# Nanobody mutations against the flagellar secretion chaperone FliS

The target is the flagellar secretion chaperone FliS from Psychromonas.

Target sequence: MRRSLQQYKNSSMNNIEQADPHTLVSLIMQHIQGNLAGAKGAIERKEIENRNTMLTRVIGLIGELQNSLDMEKGGEISTNLYDLYAYMIRRVNQATRHNDAEPLTEVLKLITEIKSGWDGIPLDIRQQYNR

Starting nanobody, numbered sequentially: DVQLVESGGGLVHPGGSLRLSCAASGRTDSIFAMGWFRQAPGKDREFVAAIILGLGETYYADSVQGRFTISRDNDKNSVYLQMNSLKPEDTAVYYCAALRHVMNISSVSSYKYWGRGTQVTVSS

This is the structural model for those sequences.
Amino acid sequence: MRRSLQQYKNSSMNNIEQADPHTLVSLIMQHIQGNLAGAKGAIERKEIENRNTMLTRVIGLIGELQNSLDMEKGGEISTNLYDLYAYMIRRVNQATRHNDAEPLTEVLKLITEIKSGWDGIPLDIRQQYNR
Amino acid sequence: DVQLVESGGGLVHPGGSLRLSCAASGRTDSIFAMGWFRQAPGKDREFVAAIILGLGETYYADSVQGRFTISRDNDKNSVYLQMNSLKPEDTAVYYCAALRHVMNISSVSSYKYWGRGTQVTVSS
């Protein structure tokens, strides 16, 4: 189990060109996706401890995304994302309470859409914005 | 707050190895990443390596990639820097640092918490 979880997460070795906040946020989203997929499998196999471990990680990582939002400069967009992340956390908690994978499928679809938008920001805009 | 204590420095011949340790204490549950920086006499502090504690993702400066390995101990709030194939240009004071928020992981200015440093000397 332990080796499977580490392989599943696919942690990697990175250089300084990947150390920027935009790439770090994308990496956090990638880990959320992996832990959601793993937790869905754990629910199906009735592996309660593994489910809890992975979903606790998901909740923590969504919290990191919330903490990365600039509520002052982002205005309504940052507020809407904050609320969406909060909704996602509530759905993850519902999956835990009911041992139900359907809320995780919904959260996985949501984070995948958010990540697609995040990753689509052109590099020149990223560098200009991150100053 | 967070306090960081480095250990493991010393004198070693070129080609040798050292393992640095950094123990974190205080409010360690809010640390996003921990890293190592180094400062040679007369030079600015430069990035060496970092690890995101919750993810296990590691980052390396080009000058140390393939020779140094950063790792963590989940149970002890500690990170380690295994330094192999040491060169005289690796001679520096090595500092442990901690970062609470998603910021540039290789930038000195991202890190708010610092240890006192440990001397590494690579000499014939």

All structures and binding outcomes here come from computation, not from experiment.

## p.Val102Ile

The p.Val102Ile mutant shows better predicted binding than the starting nanobody. In the binder's CDR3, Val102 rests against target Pro21 and Leu24. Isoleucine keeps both and also reaches Val25, Ile28 and Ser68, so its extra carbon probably covers more of this largely nonpolar helical surface. The mutant becomes the parent sequence.

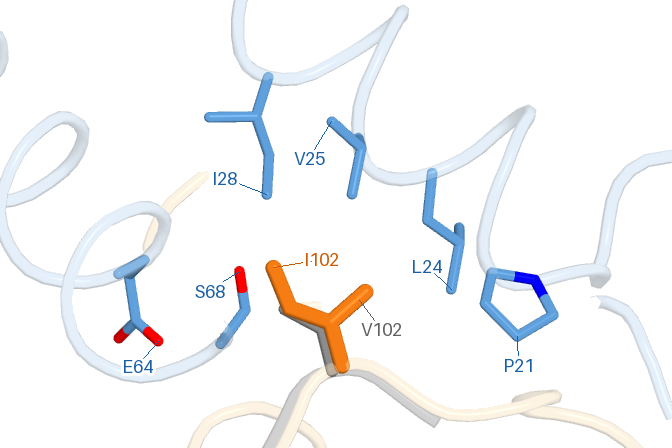
The p.Val102Ile site, with the old side chain in gray, the new one in orange, and target residues including Pro21, Leu24, Val25, Ile28 and Ser68 in blue. The close-ups each come from a single predicted structure, whose polar contacts are dashed; the description keeps to bonds found in a majority of the models.

## p.Gly54Ser

Introduced into the parent sequence, p.Gly54Ser produces a predicted gain in binding. Gly54 in CDR2 has no lasting contact with FliS, whereas serine hydrogen-bonds to target Glu64. A small hydroxyl donor suits a carboxylate, which may explain the gain. Binder Phe32 and Ile105 also settle against target Leu24. The mutation is carried forward.

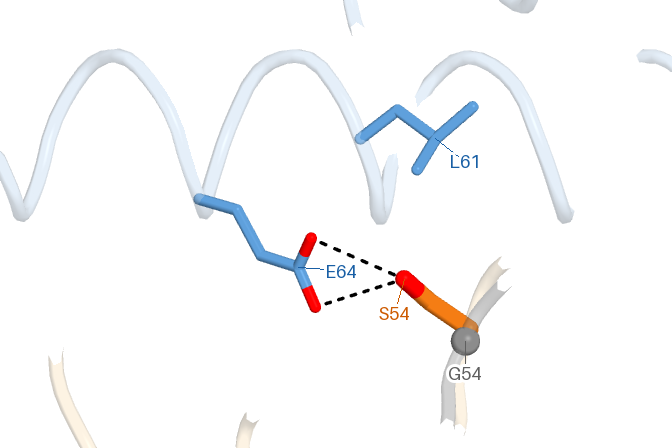
The p.Gly54Ser site with target Leu61 and Glu64.

## p.Leu55His

Relative to the parent sequence, p.Leu55His makes the nanobody a much poorer binder in the prediction. Leu55 in CDR2 lies against target Leu27, His31 and Leu61. The histidine mutant cannot be placed reliably on FliS, so its contacts are unknown. A polar ring plausibly fits badly between the target's leucines.

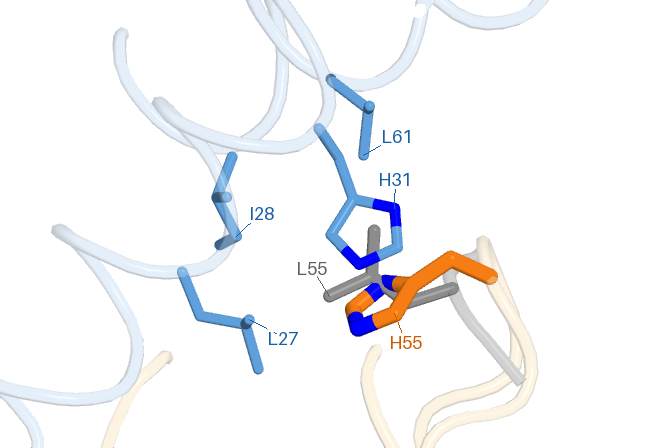
The p.Leu55His mutant laid onto the parent's pose, with target Leu27, Ile28, His31 and Leu61.

## p.Leu55Tyr

Against FliS, p.Leu55Tyr is expected to make for a far worse binder. Tyrosine keeps leucine's contacts with target His31 and Leu61 but trades Leu27 for Ile28. That exchange alone hardly explains so large a drop, although a long, flat ring may be the wrong shape here.

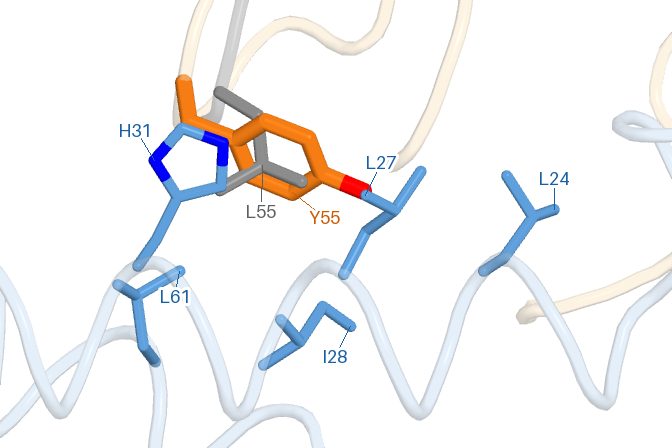
The p.Leu55Tyr site with target Leu27, Ile28, His31 and Leu61.

## p.Leu55Ile

The p.Leu55Ile mutant shows improved binding in the model. Isoleucine retains target Leu27, His31 and Leu61 and adds Ile28, suggesting that the patch prefers a compact aliphatic group branched near the backbone. Elsewhere, the backbone of binder Arg100 gains a hydrogen bond to target Asn67. Binder Glu57 loses its bond to His31, and binder Ile102 leaves Ile28. The parent sequence now carries Ser54, Ile55 and Ile102.

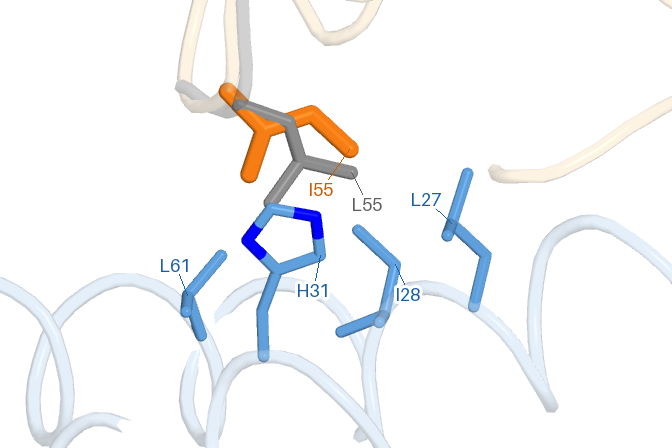
The p.Leu55Ile site with target Leu27, Ile28, His31 and Leu61.

## p.Tyr59Asn

In the parent sequence, p.Tyr59Asn produces a computed loss in binding. Tyr59 in CDR2 spans target loop residues Asn14, Gln18 and Ala19 and helix residue Leu24. The shorter asparagine only grazes Gln18 and Ala19, so losing the ring's broad surface is a likely cause. Binder Arg100 and His101 also lose their hydrogen bonds to target Asn67.

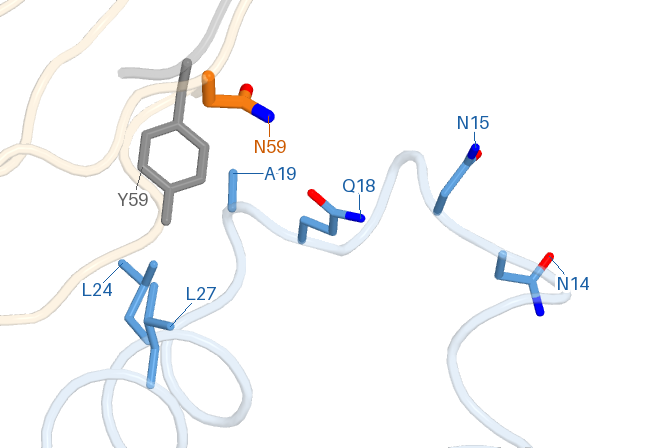
The p.Tyr59Asn site with target Asn14, Gln18, Ala19 and Leu24.

## p.Tyr59Gln

Compared with the parent sequence, p.Tyr59Gln makes the nanobody a far poorer predicted binder. Glutamine gives up tyrosine's partners and lies against target Ile16 instead. Binder Glu57 gains contact with Ile16 and His31, but the bonds to Asn67 again disappear. An amide seems unable to replace the ring, though the contacts leave unclear why glutamine fares worse than asparagine.

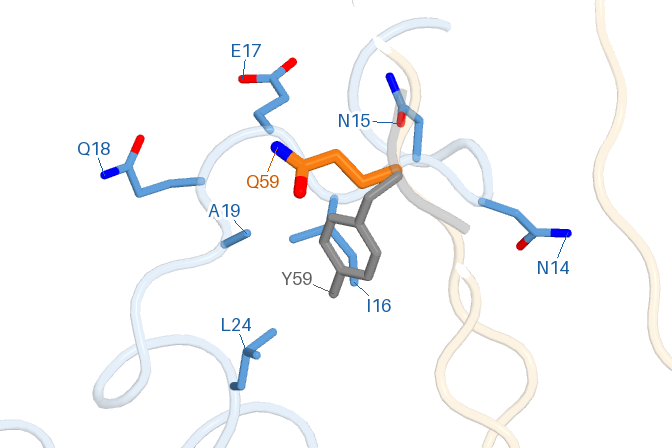
The p.Tyr59Gln site with target Asn14, Ile16, Gln18, Ala19 and Leu24.

## p.Ser106Val

Against the target, p.Ser106Val makes for an essentially unchanged binder in the model. Ser106 in CDR3 touches target Ile16, and valine touches Ala19 as well. Meanwhile, binder Tyr59 loses Gln18 and Leu24, and binder Ile102 loses Pro21. The gain and losses may cancel, and the parent keeps serine.

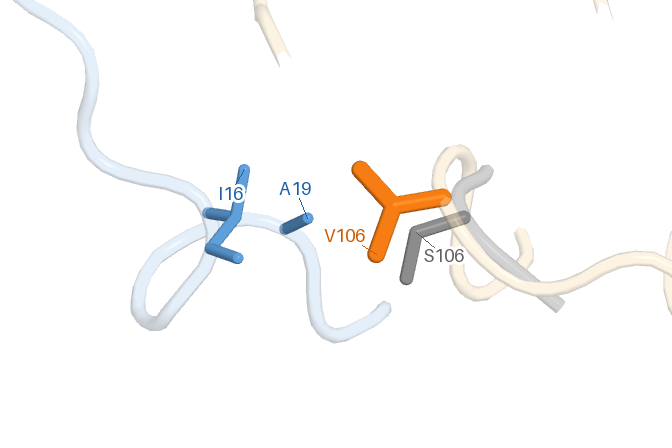
The p.Ser106Val site with target Ile16 and Ala19.

## p.Tyr59Lys

The p.Tyr59Lys mutant shows poorer predicted binding. Lysine leaves tyrosine's site, lies along target Ile16 and hydrogen-bonds to the backbone of Ile16 and Glu17. Binder Thr58 also gains a backbone bond with Ile16, while the bonds to Asn67 are lost. As with both amides, a flexible polar side chain appears to be a poor substitute for the ring.

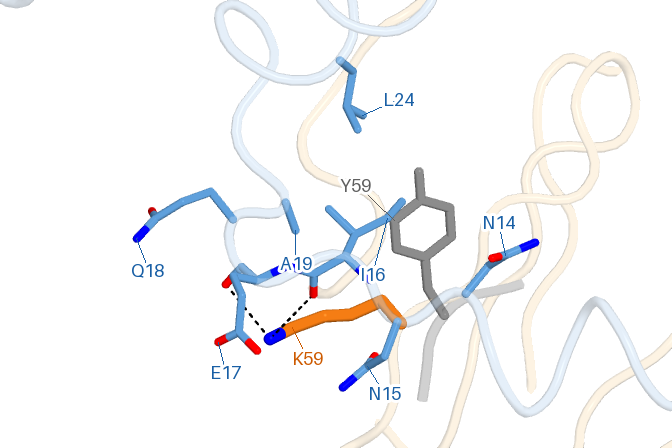
The p.Tyr59Lys site with target Ile16, Glu17, Ala19 and Leu24.

## p.Ile105Pro

Introduced into the parent sequence, p.Ile105Pro produces little net change in predicted binding. Ile105 in CDR3 touches target Ala19 and Leu24 and forms a backbone-to-backbone hydrogen bond with Ala19. Proline, which has no amide hydrogen, keeps only the packing against Ala19. Binder Arg100 also loses its bond to Asn67, while binder Ile102 regains Ile28. The contacts do not explain why these losses cost so little. Ile105 stays.

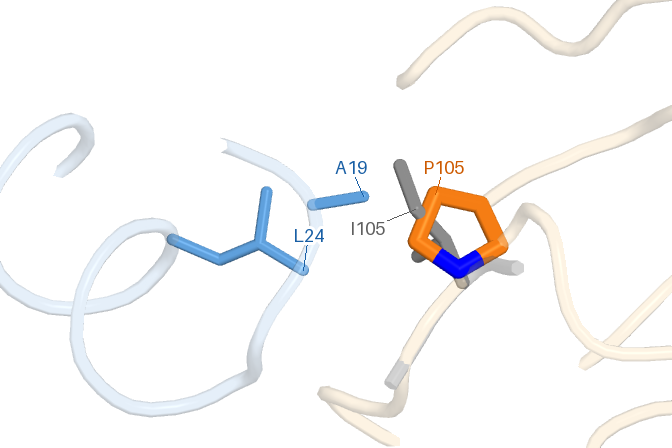
The p.Ile105Pro site with target Ala19 and Leu24.

## p.Thr58Ala

Relative to the parent sequence, p.Thr58Ala leaves the nanobody a roughly equivalent binder in the model. Thr58 in CDR2 hydrogen-bonds to the backbone of target Ser12 and uses its own backbone to bond with Asn14. Alanine loses the Ser12 bond and the backbone pairing, but its main chain still bonds to Asn14. The threonine hydroxyl therefore seems dispensable. The mutation is not kept.

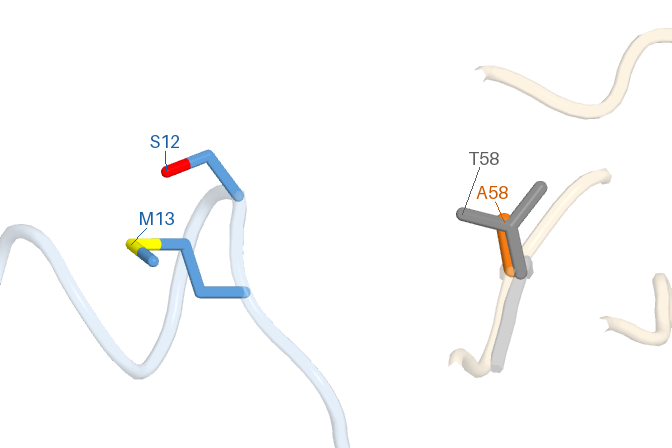
The p.Thr58Ala site with target Ser12 and Met13.

## p.Ile55Glu

Against FliS, p.Ile55Glu is predicted to make for a much worse binder. Ile55 nestles among target Leu27, Ile28, His31 and Leu61, whereas the glutamate mutant has no dependable modelled position. Burying a carboxylate in this mostly nonpolar patch would probably be costly, consistent with the preference for leucine and isoleucine.

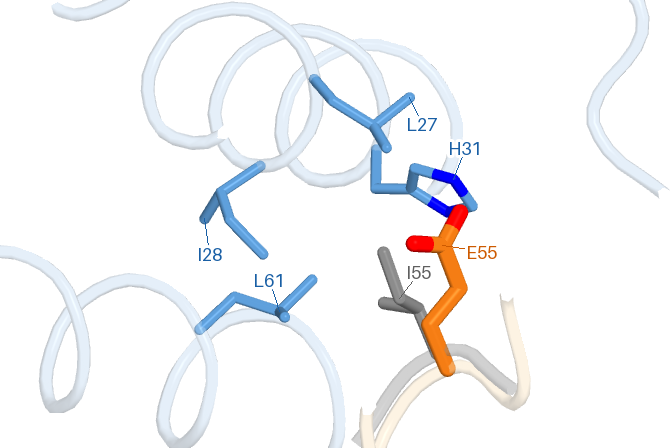
The p.Ile55Glu mutant laid onto the parent's pose, with target Leu27, Ile28, His31 and Leu61.

## p.Phe32Tyr

The p.Phe32Tyr mutant shows far poorer computed binding. Phe32 in CDR1 sits against target Leu24, Ile28 and Glu64. With tyrosine, the arrangement of the complex is too uncertain to assign contacts. Since only a hydroxyl is added, the site may lack room for it or leave it buried without a suitable partner.

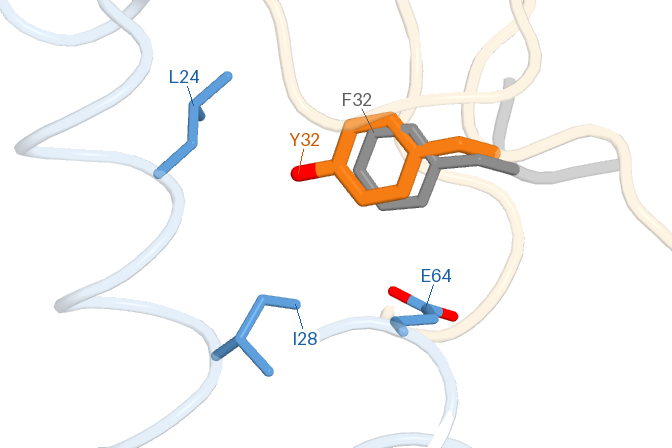
The p.Phe32Tyr site with target Leu24, Ile28 and Glu64.

## p.Ile105Val

In the parent sequence, p.Ile105Val produces no appreciable change in expected binding. Valine preserves both the backbone bond with target Ala19 and the packing against Ala19 and Leu24. Isoleucine's extra carbon appears to add little here, unlike at binder position 102. The parent is unchanged.

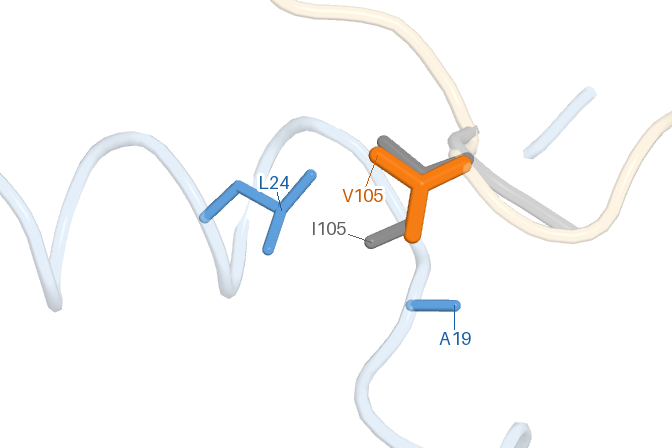
The p.Ile105Val site with target Ala19 and Leu24.

## p.Ile52Pro

Compared with the parent sequence, p.Ile52Pro makes the nanobody a poorer predicted binder. Isoleucine and proline alike only brush target Leu24 from this CDR2 position, so the effect is probably indirect. Binder Phe32 loses Leu24, and binder Arg100 and His101 lose their bonds to Asn67. Proline's constrained backbone may reshape CDR2 and shift how the nanobody sits.

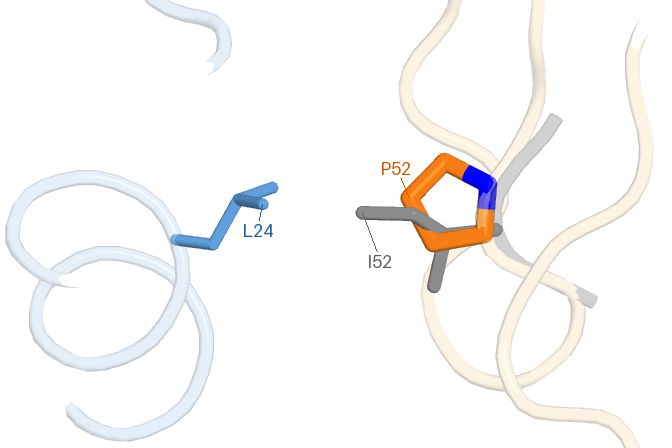
The p.Ile52Pro site with target Leu24.

## p.Ser106Arg

Against the target, p.Ser106Arg makes for a worse binder in the model. Arginine touches target Ala19 but loses Ile16, which both serine and valine reach. Binder Asn104 also loses Ala19, and binder Tyr59 loses Gln18. A long, charged side chain may fit less well beside this target loop than a small one.

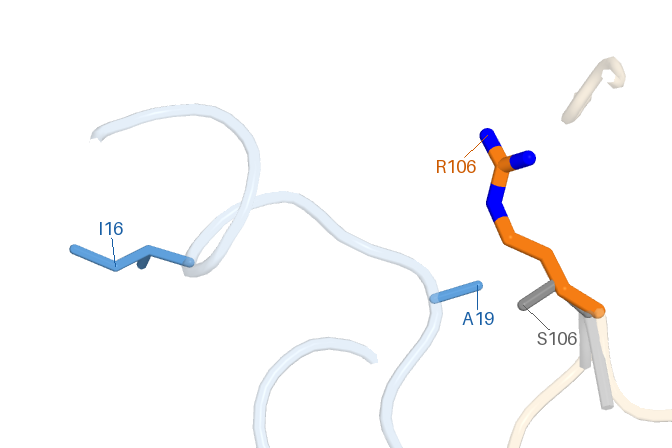
The p.Ser106Arg site with target Ile16 and Ala19.

## p.Ser54Asp

The p.Ser54Asp mutant shows weaker predicted binding. Serine's hydrogen bond to target Glu64 gives way to a negative charge beside that glutamate, making repulsion the likely cause. Binder Phe32 also loses Leu24, and binder Ile55 loses Ile28. Ser54 is retained.

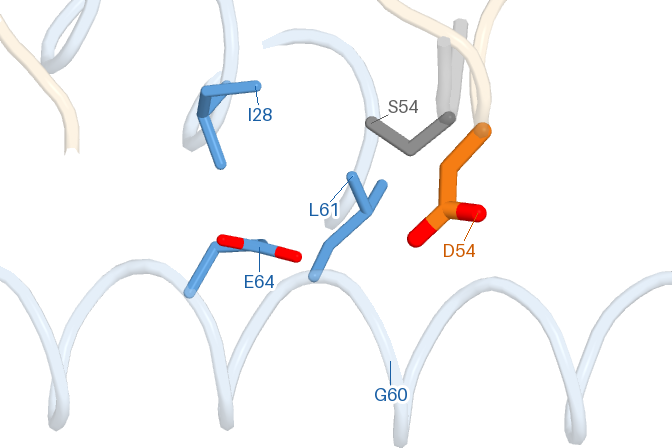
The p.Ser54Asp site with target Ile28, Leu61 and Glu64.

## What FliS wants from a binder

The best design combines p.Gly54Ser, p.Leu55Ile and p.Val102Ile. It is predicted to bind far better than the starting nanobody, and its interface is modelled with confidence.

Final sequence: DVQLVESGGGLVHPGGSLRLSCAASGRTDSIFAMGWFRQAPGKDREFVAAIILSIGETYYADSVQGRFTISRDNDKNSVYLQMNSLKPEDTAVYYCAALRHIMNISSVSSYKYWGRGTQVTVSS

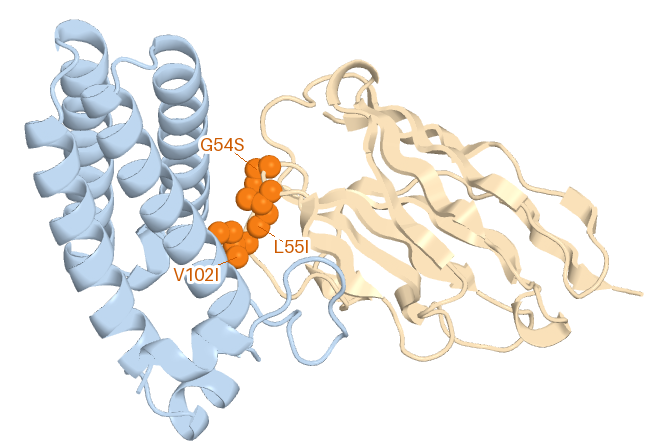
The final complex, with FliS in pale blue, the nanobody in pale orange, and side chains that differ from the start as orange spheres.

The predictions favor closely fitting nonpolar side chains against the FliS helices. Binder position 55 does best with isoleucine against target Leu27, Ile28, His31 and Leu61. Position 102 prefers isoleucine to valine near target Pro21, Leu24 and Val25, and position 32 prefers phenylalanine to tyrosine against Leu24 and Ile28. Beside this surface, target Glu64 favors a small, neutral hydrogen-bond donor, serine, at binder position 54.

Along the target loop, the predictions favor keeping binder Tyr59, whose ring bridges to the helix. Position 106 accepts a small residue, serine or valine, next to target Ile16. Binder positions 58 and 105 are more forgiving, with alanine tolerated at 58 and valine or proline at 105.

The predictions argue most strongly against histidine, tyrosine or glutamate at binder position 55, tyrosine at 32 and glutamine at 59. They also disfavor asparagine or lysine at 59, aspartate at 54, proline at 52 and arginine at 106.